# Designing a minibinder against a bacterial DUF2171 protein

This site on a bacterial DUF2171 domain-containing protein is crowded with polar groups. Aspartates and a glutamate share it with arginines, a histidine and a few nonpolar side chains, so a binder has to accommodate both kinds of charge while making up for the water it displaces.

Target sequence: MVDTSRIKEHMPVVGSDGGHVGTVDHLDGQRIKLTASDPDAGGHHHFIHIDSIASIEGGQVRLNRTTAQAKDEWATA

Starting binder, 92 residues: SSHRYISVELRRGDMVLVMELEDDVAGLFIYREEGGERELLRNVMIEVSPDISVDEIIRRVRDRLRRRRVDVSEEDFNEVMEMFRRAWRRQQ

The predicted pose of the binder on its target:
Amino acid sequence: MVDTSRIKEHMPVVGSDGGHVGTVDHLDGQRIKLTASDPDAGGHHHFIHIDSIASIEGGQVRLNRTTAQAKDEWATA
Amino acid sequence: SSHRYISVELRRGDMVLVMELEDDVAGLFIYREEGGERELLRNVMIEVSPDISVDEIIRRVRDRLRRRRVDVSEEDFNEVMEMFRRAWRRQQ
Repeated sequence: MVDTSRIKEHMPVVGSDGGHVGTVDHLDGQRIKLTASDPDAGGHHHFIHIDSIASIEGGQVRLNRTTAQAKDEWATA
Repeated sequence: SSHRYISVELRRGDMVLVMELEDDVAGLFIYREEGGERELLRNVMIEVSPDISVDEIIRRVRDRLRRRRVDVSEEDFNEVMEMFRRAWRRQQ
């Protein structure tokens, strides 16, 4: 359903509630790696599983969970 | 630091429980599957070092589930983790 080839560097990642989660660094296997430089990253890379993606439209990645849930689920490197 | 990939799954009716390790990230994923389509309901993920033991991976996943209040039965958790241990041993 979701075409992960549409995921591009620098795209914002937002929760289902529209809140900011992070910024795409690149696709890494079954995960999106988020930039460490993002204001919400705390200086660390984070990983979100691609099955958390609801849509890729308008130059952004929207998740199928809220911003808080996404940050609760993400791995931190 | 070499490429690592393990994925095992346990089905319980419409629920599918997946334990996955890919490189330096391990996770437990809970899906609902209906009509051939799979929806991710909940998940936990942890970063794991190259030298981590399989038992430590399982312990950390269990701790994360508890902290997140993710409801997985003890029976299902233990079964999928036994499948994971077997897959781990085959790759050693």

All structures and binding outcomes here come from computation, not experiment.

In the starting model, the binder meets the target mainly through its strands. Its Glu22 forms a salt bridge with target Arg31, its Phe29 and Tyr31 lie against target His49 and Asp51, and its fourth strand runs past target Arg65, Glu73 and Ala75. From the first helix, binder Arg68 pairs with target Asp72. Each candidate is made from the best design so far and compared with it.

## E20I + R42D + M45R

Binder Glu20, on strand 2, grazes target Gln30 and His49. On strand 4, Arg42 brushes target Arg65 and Glu73, while Met45 rests against target Ile48, His49 and Ala75.

The candidate ranks far worse, and the model cannot place it reliably. Arginine at 45 may be repelled by target Arg31, but all three changes alter charge and none can be singled out.

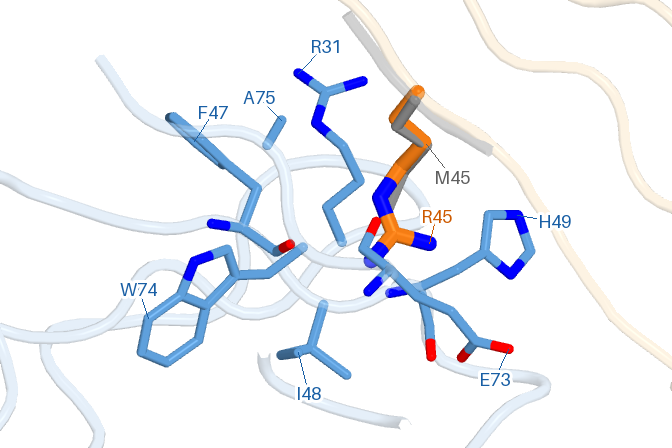
M45R laid onto the earlier design's pose, with the old side chain gray, the new one orange and target residues, including Arg31, His49 and Ala75, blue. The close-ups each come from a single predicted structure, whose polar contacts are dashed; the discussion ignores those that don't recur across predictions.

## R42V

Valine replaces binder Arg42, which only skims target Arg65 and Glu73. This comes out far behind in the prediction. Val42 keeps a faint contact with Arg65 alone. So small a difference does not explain the drop, although the lost positive charge may have complemented the acidic surface around target Glu73.

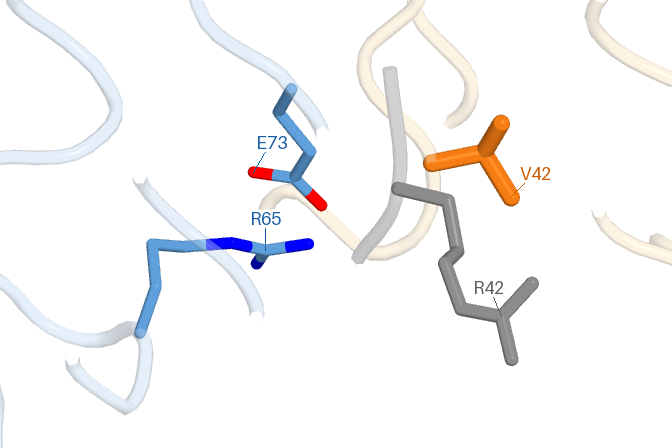
R42V beside target Arg65 and Glu73.

## E20A + M45Y + R64M

Binder Met45 sits against target Ile48, His49 and Ala75. The other two positions are peripheral, with Glu20 near target Gln30 and His49 and the helix residue Arg64 near target Trp74.

The result ranks far worse, with no dependable bound arrangement. A rigid tyrosine ring may fit poorly where methionine can bend, though the two lost charges could also matter.

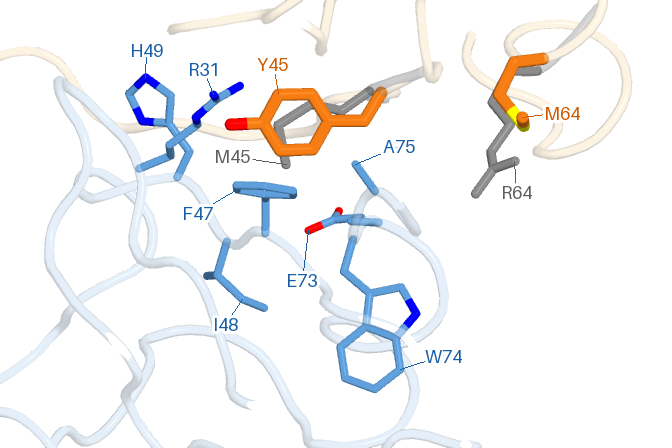
M45Y and R64M with target Ile48, His49, Trp74 and Ala75.

## F29S

Binder Phe29, on strand 3, lays its ring against target His49. With serine there, the design ranks worse.

Ser29 hardly reaches the histidine. Binder Met45 also loses its packing with His49, as does binder Asn43 with target Glu73. A new backbone hydrogen bond from binder Leu41 to target Arg65 and a salt bridge from binder Arg42 to Glu73 do not compensate, suggesting that the ring helps seat its neighbours.

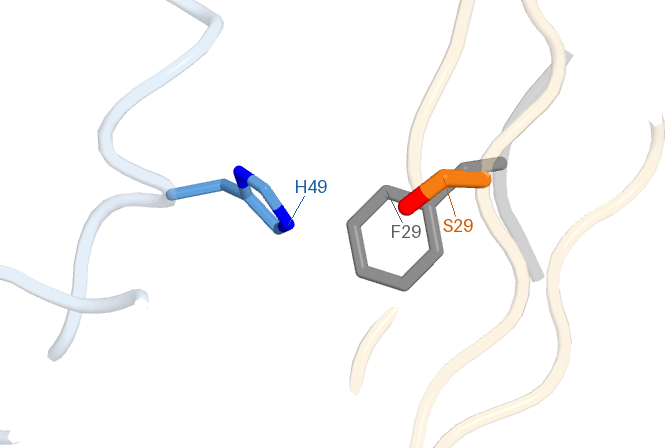
F29S next to target His49.

## N43R

Arginine takes the place of binder Asn43, a strand 4 residue resting on target Glu73. The prediction puts this candidate far behind and yields no trustworthy complex. Arginine might seem a natural partner for glutamate, but it is probably too long for the space.

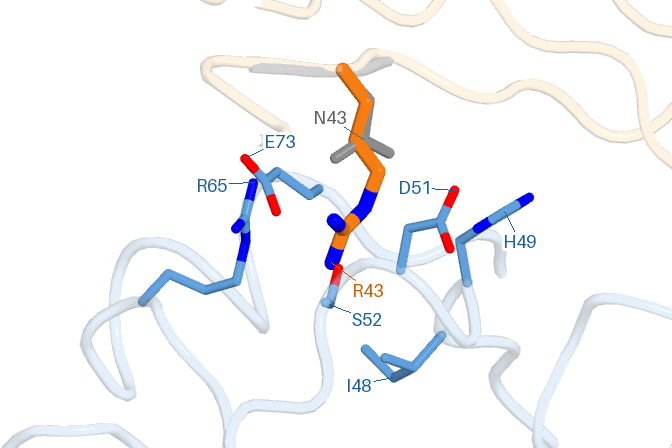
N43R laid onto the earlier design's pose, among target His49, Ser52, Arg65 and Glu73.

## L41V + N43L + D63N

On binder strand 4, Leu41 lightly touches target Arg65 and Asn43 leans on target Glu73. Asp63, in the binder's first helix, has no steady partner on the target. Together the changes rank worse.

Val41 makes a backbone hydrogen bond to Arg65, Leu43 stays against Glu73, and binder Arg42 gains salt bridges to target Asp72 and Glu73. However, binder Tyr31 loses its packing against target Asp51. That loss may outweigh the gains, but its source is unclear.

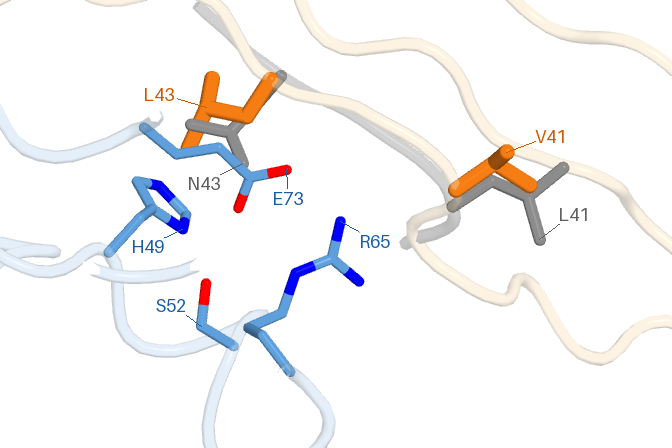
N43L and L41V with target His49, Ser52, Arg65 and Glu73.

## E37V + M45Q + E47K

All three positions lie on binder strand 4. Glu37 makes no lasting target contact, Met45 covers target Ile48, His49 and Ala75, and Glu47 lies against target Ala77. The candidate comes out ahead in the prediction, and all three changes are carried forward.

Gln45 keeps the Ala75 contact and hydrogen-bonds to target Arg31 and the backbone of target Glu73. Binder Glu20 gains a salt bridge to Arg31. Val37 still has no steady partner, and Lys47 only grazes target Thr76 and Ala77. The amide, able to donate and accept hydrogen bonds, is a plausible contributor, but its effect is not isolated.

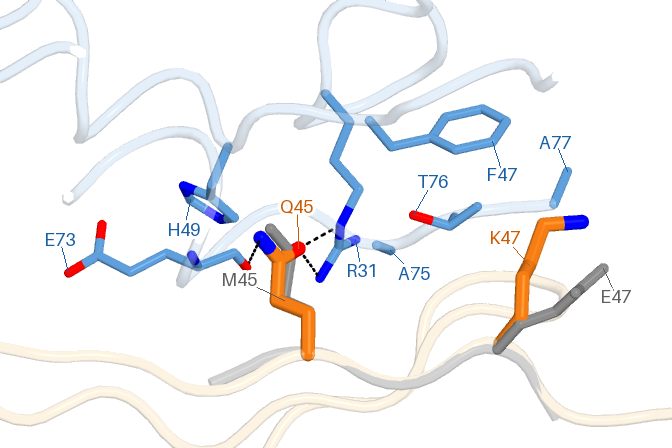
M45Q and E47K with target Arg31, Glu73, Ala75, Thr76 and Ala77.

## L41D + Q45N + K47E

Binder Leu41 now bonds through its backbone to target Arg65. Gln45 spans target Arg31, Glu73 and Ala75, and Lys47 skims target Thr76 and Ala77. Changing all three leaves the ranking about level, so none is kept.

Asp41 preserves the backbone bond, Asn45 holds Glu73 and Ala75 but loses Arg31, and Glu47 settles against Ala77. Binder Val25 gains contact with Ala75, while binder Leu40 loses a backbone bond to Arg65. These gains and losses may cancel.

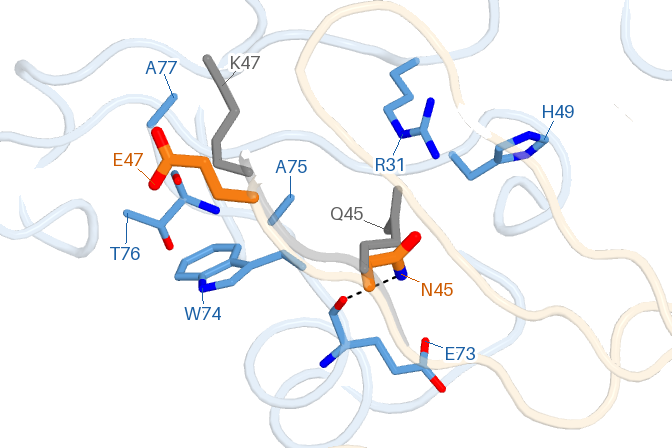
Q45N and K47E near target Arg31, Glu73, Ala75 and Ala77.

## M15E

Binder Met15, on strand 2, has no persistent contact with the target. Glutamate there ranks better and joins the best design so far. It has no steady contact either, so the interface does not explain the gain. An effect on overall charge or on the binder's own sheet is possible.

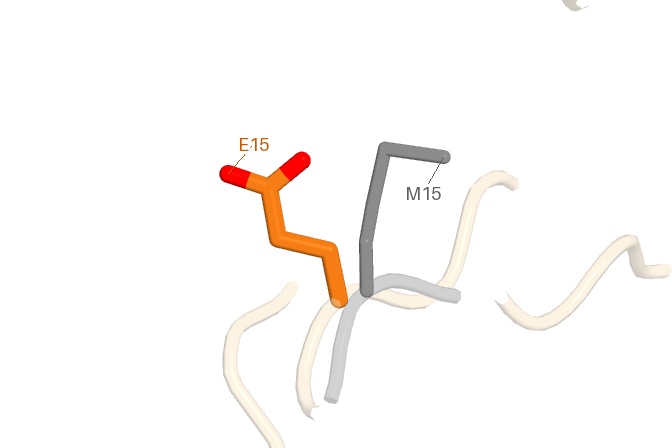
M15E, with no target residue close enough to be drawn.

## Q45N

This change shortens binder Gln45, which links target Arg31 to the Glu73 backbone and touches Ala75. The prediction is essentially unchanged, and glutamine stays. Asn45 keeps those contacts here and adds a bond from its own backbone to that of Glu73, so either amide length appears workable.

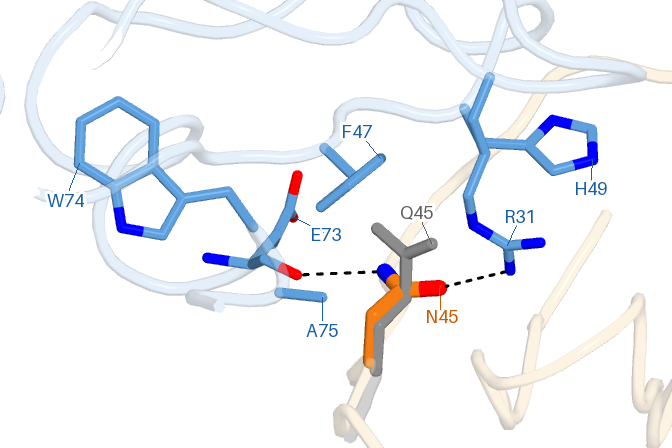
Q45N among target Arg31, Phe47, Glu73 and Ala75.

## Y31R

Binder Tyr31, on strand 3, both lies against target Asp51 and hydrogen-bonds to it. Arginine comes out behind in the prediction. It forms a salt bridge with Asp51 but gives up the packing, which suggests that a charge pair is worth less here than the ring and its hydroxyl.

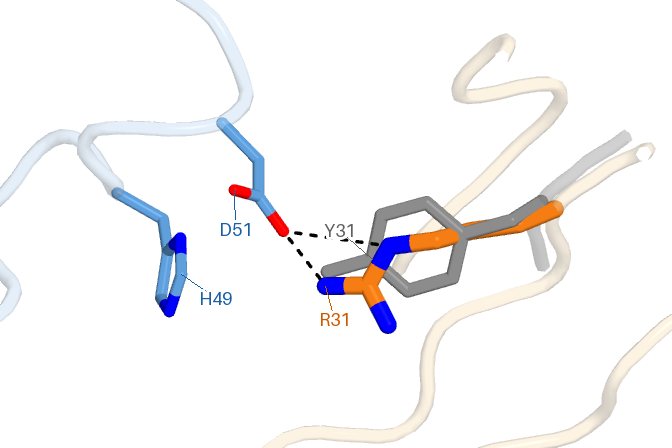
Y31R beside target His49 and Asp51.

## V25W

Tryptophan replaces binder Val25, a small strand 3 residue touching target Arg31. The candidate ranks far worse.

Trp25 spreads across target Arg31, Phe47, Ala75, Thr76 and Ala77, and binder Asp23 no longer sits near the like charge of target Asp28. These seemingly helpful differences do not account for the result. Perhaps the bulky ring keeps the rest of the sheet from seating well.

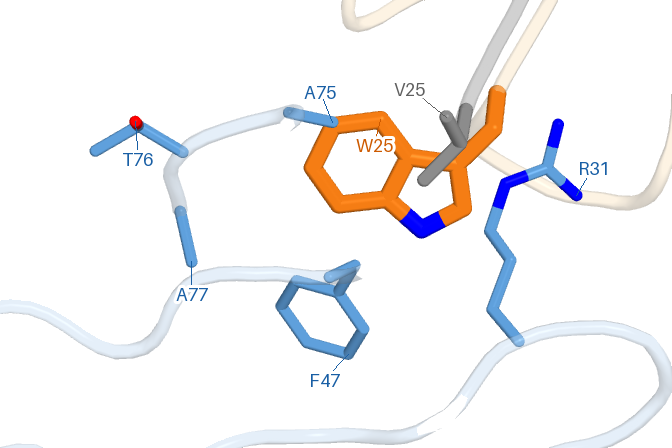
V25W with target Arg31, Phe47, Ala75, Thr76 and Ala77.

## V25R + Y31F + Q45E

Binder Val25 contacts target Arg31, binder Tyr31 bonds to target Asp51, and binder Gln45 bonds to target Arg31 and the Glu73 backbone. This combination falls far behind, without a reliable predicted pose.

Each change has a possible cost. Arg25 brings positive charge toward the target's arginine, phenylalanine lacks tyrosine's hydroxyl, and a charged glutamate cannot donate a hydrogen bond to a backbone carbonyl.

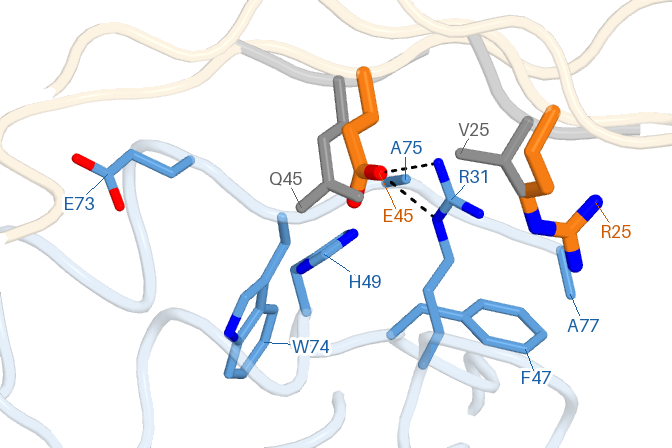
Q45E and V25R near target Arg31, Phe47, Glu73 and Ala75.

## V25I + N43L + Q45M

Binder Val25 rests on target Arg31, Asn43 now hydrogen-bonds to target Glu73, and Gln45 bonds to both of those target residues. The candidate ranks about the same and is not adopted.

Ile25 extends to target Phe47 and Ala75, Leu43 lies on Glu73, and Met45 fits against target Ile48, His49, Trp74 and Ala75. Target Arg31 loses its salt bridge with binder Glu20 but gains packing and a backbone bond with binder Glu22. Broader nonpolar contact seems to offset the lost polar bonds.

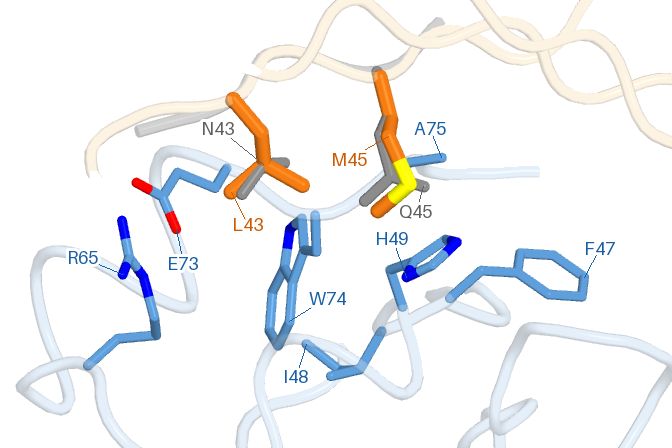
Q45M and N43L with target Ile48, His49, Glu73, Trp74 and Ala75.

## N43I

Isoleucine replaces binder Asn43, which touches and hydrogen-bonds to target Glu73. The two designs come out roughly even, and asparagine remains. Ile43 keeps the packing without the bond, while binder Glu20 gains a hydrogen bond to target Gln30. A compact side chain may matter more at 43 than its hydrogen bond.

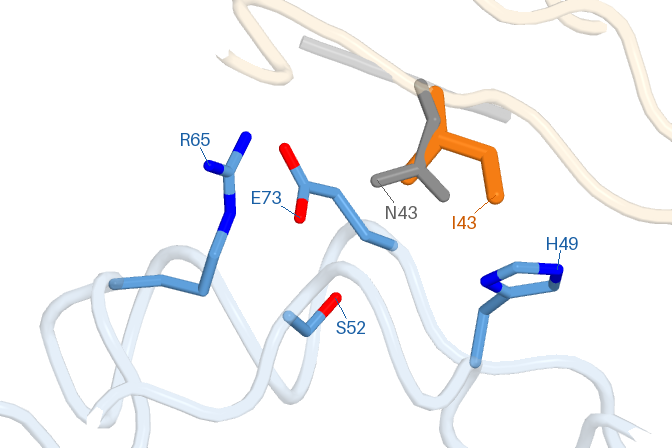
N43I among target His49, Ser52, Arg65 and Glu73.

## E22L + L40F + N43D

Binder Glu22, on strand 2, lies along target Gly29 and Gln30, bonding to the Gln30 backbone and pairing with target Arg31. On strand 4, Leu40 contacts target Asp51 and Arg65, and Asn43 bonds to target Glu73.

The ranking is far worse, and no convincing complex emerges. Leucine cannot make Glu22's polar bonds, Asp43 would face a like charge, and Phe40 adds bulk. Any of these could be responsible.

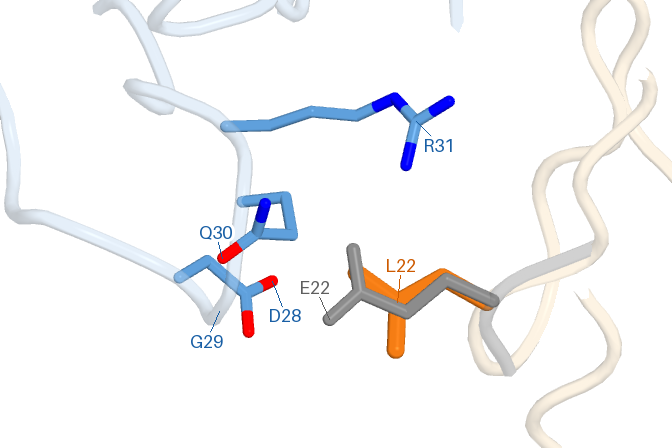
E22L laid onto the earlier design's pose, beside target Asp28, Gly29, Gln30 and Arg31.

## L41D

Binder Leu41 holds target Arg65 through a backbone hydrogen bond. Aspartate makes little difference to the ranking and is not retained. The bond survives, as expected for a main-chain interaction, although binder Arg68 loses its salt bridge to target Asp72.

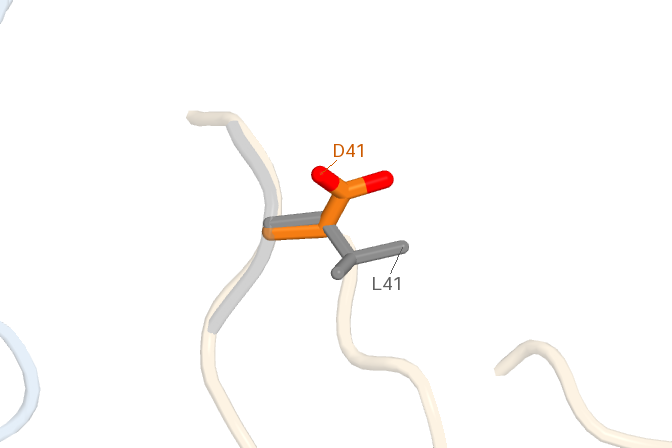
L41D, with no target residue near enough to be shown.

## K47E

Binder Lys47 makes only glancing contact with target Thr76 and Ala77. Restoring the original glutamate comes out ahead in the prediction and is kept.

Glu47 touches those residues just as lightly, but binder Val25 now reaches target Ala75, and binder Gln45 adds a hydrogen bond to the backbone of target Phe47. The benefit may come from better seating of these neighbours. It seems to depend on context, since the same change brings no gain alongside L41D + Q45N.

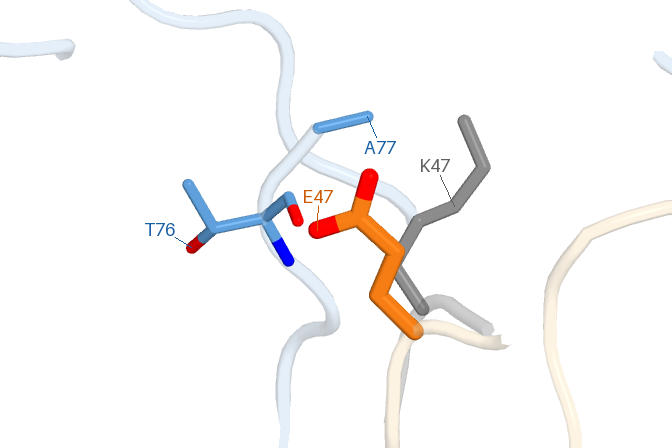
K47E next to target Thr76 and Ala77.

## M15E + E37V + M45Q

The best design overall carries these three changes, with position 47 back at glutamate. It ranks far better than the start, and its interface is predicted with confidence.

Final sequence: SSHRYISVELRRGDEVLVMELEDDVAGLFIYREEGGVRELLRNVQIEVSPDISVDEIIRRVRDRLRRRRVDVSEEDFNEVMEMFRRAWRRQQ

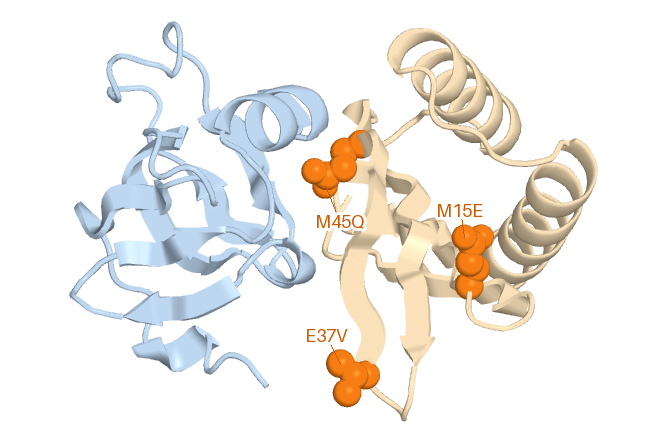
The whole final complex, with the target pale blue, the binder pale orange and side chains that differ from the start as orange spheres.

## What this target wants from a binder

Around target Arg31, the predictions favor acidic partners and modest nonpolar bulk. Binder Glu20 and Glu22 form the salt bridges, and Val25 supplies the packing. At binder position 45, glutamine links that arginine to the target backbone. Asparagine does about as well, as does methionine together with Ile25 and Leu43.

Over target His49 and Asp51, the favored binder residues are the aromatic Phe29 and Tyr31. Binder Leu40 and Leu41 make backbone bonds to target Arg65, and position 41 also accepts aspartate. Position 43 suits a compact, uncharged residue such as asparagine or isoleucine against target Glu73, while binder Arg68 pairs with target Asp72. The predictions also prefer binder Glu15, Arg42 and Glu47, despite their slight or absent target contacts.

The single changes to avoid are tryptophan at 25, serine at 29, arginine at 31 or 43, and valine at 42. Charged or aromatic residues at 45 and the loss of Glu22 are suspect, though they appear only in combinations. At this site, an extra salt bridge or a larger contact patch does not by itself improve predicted binding.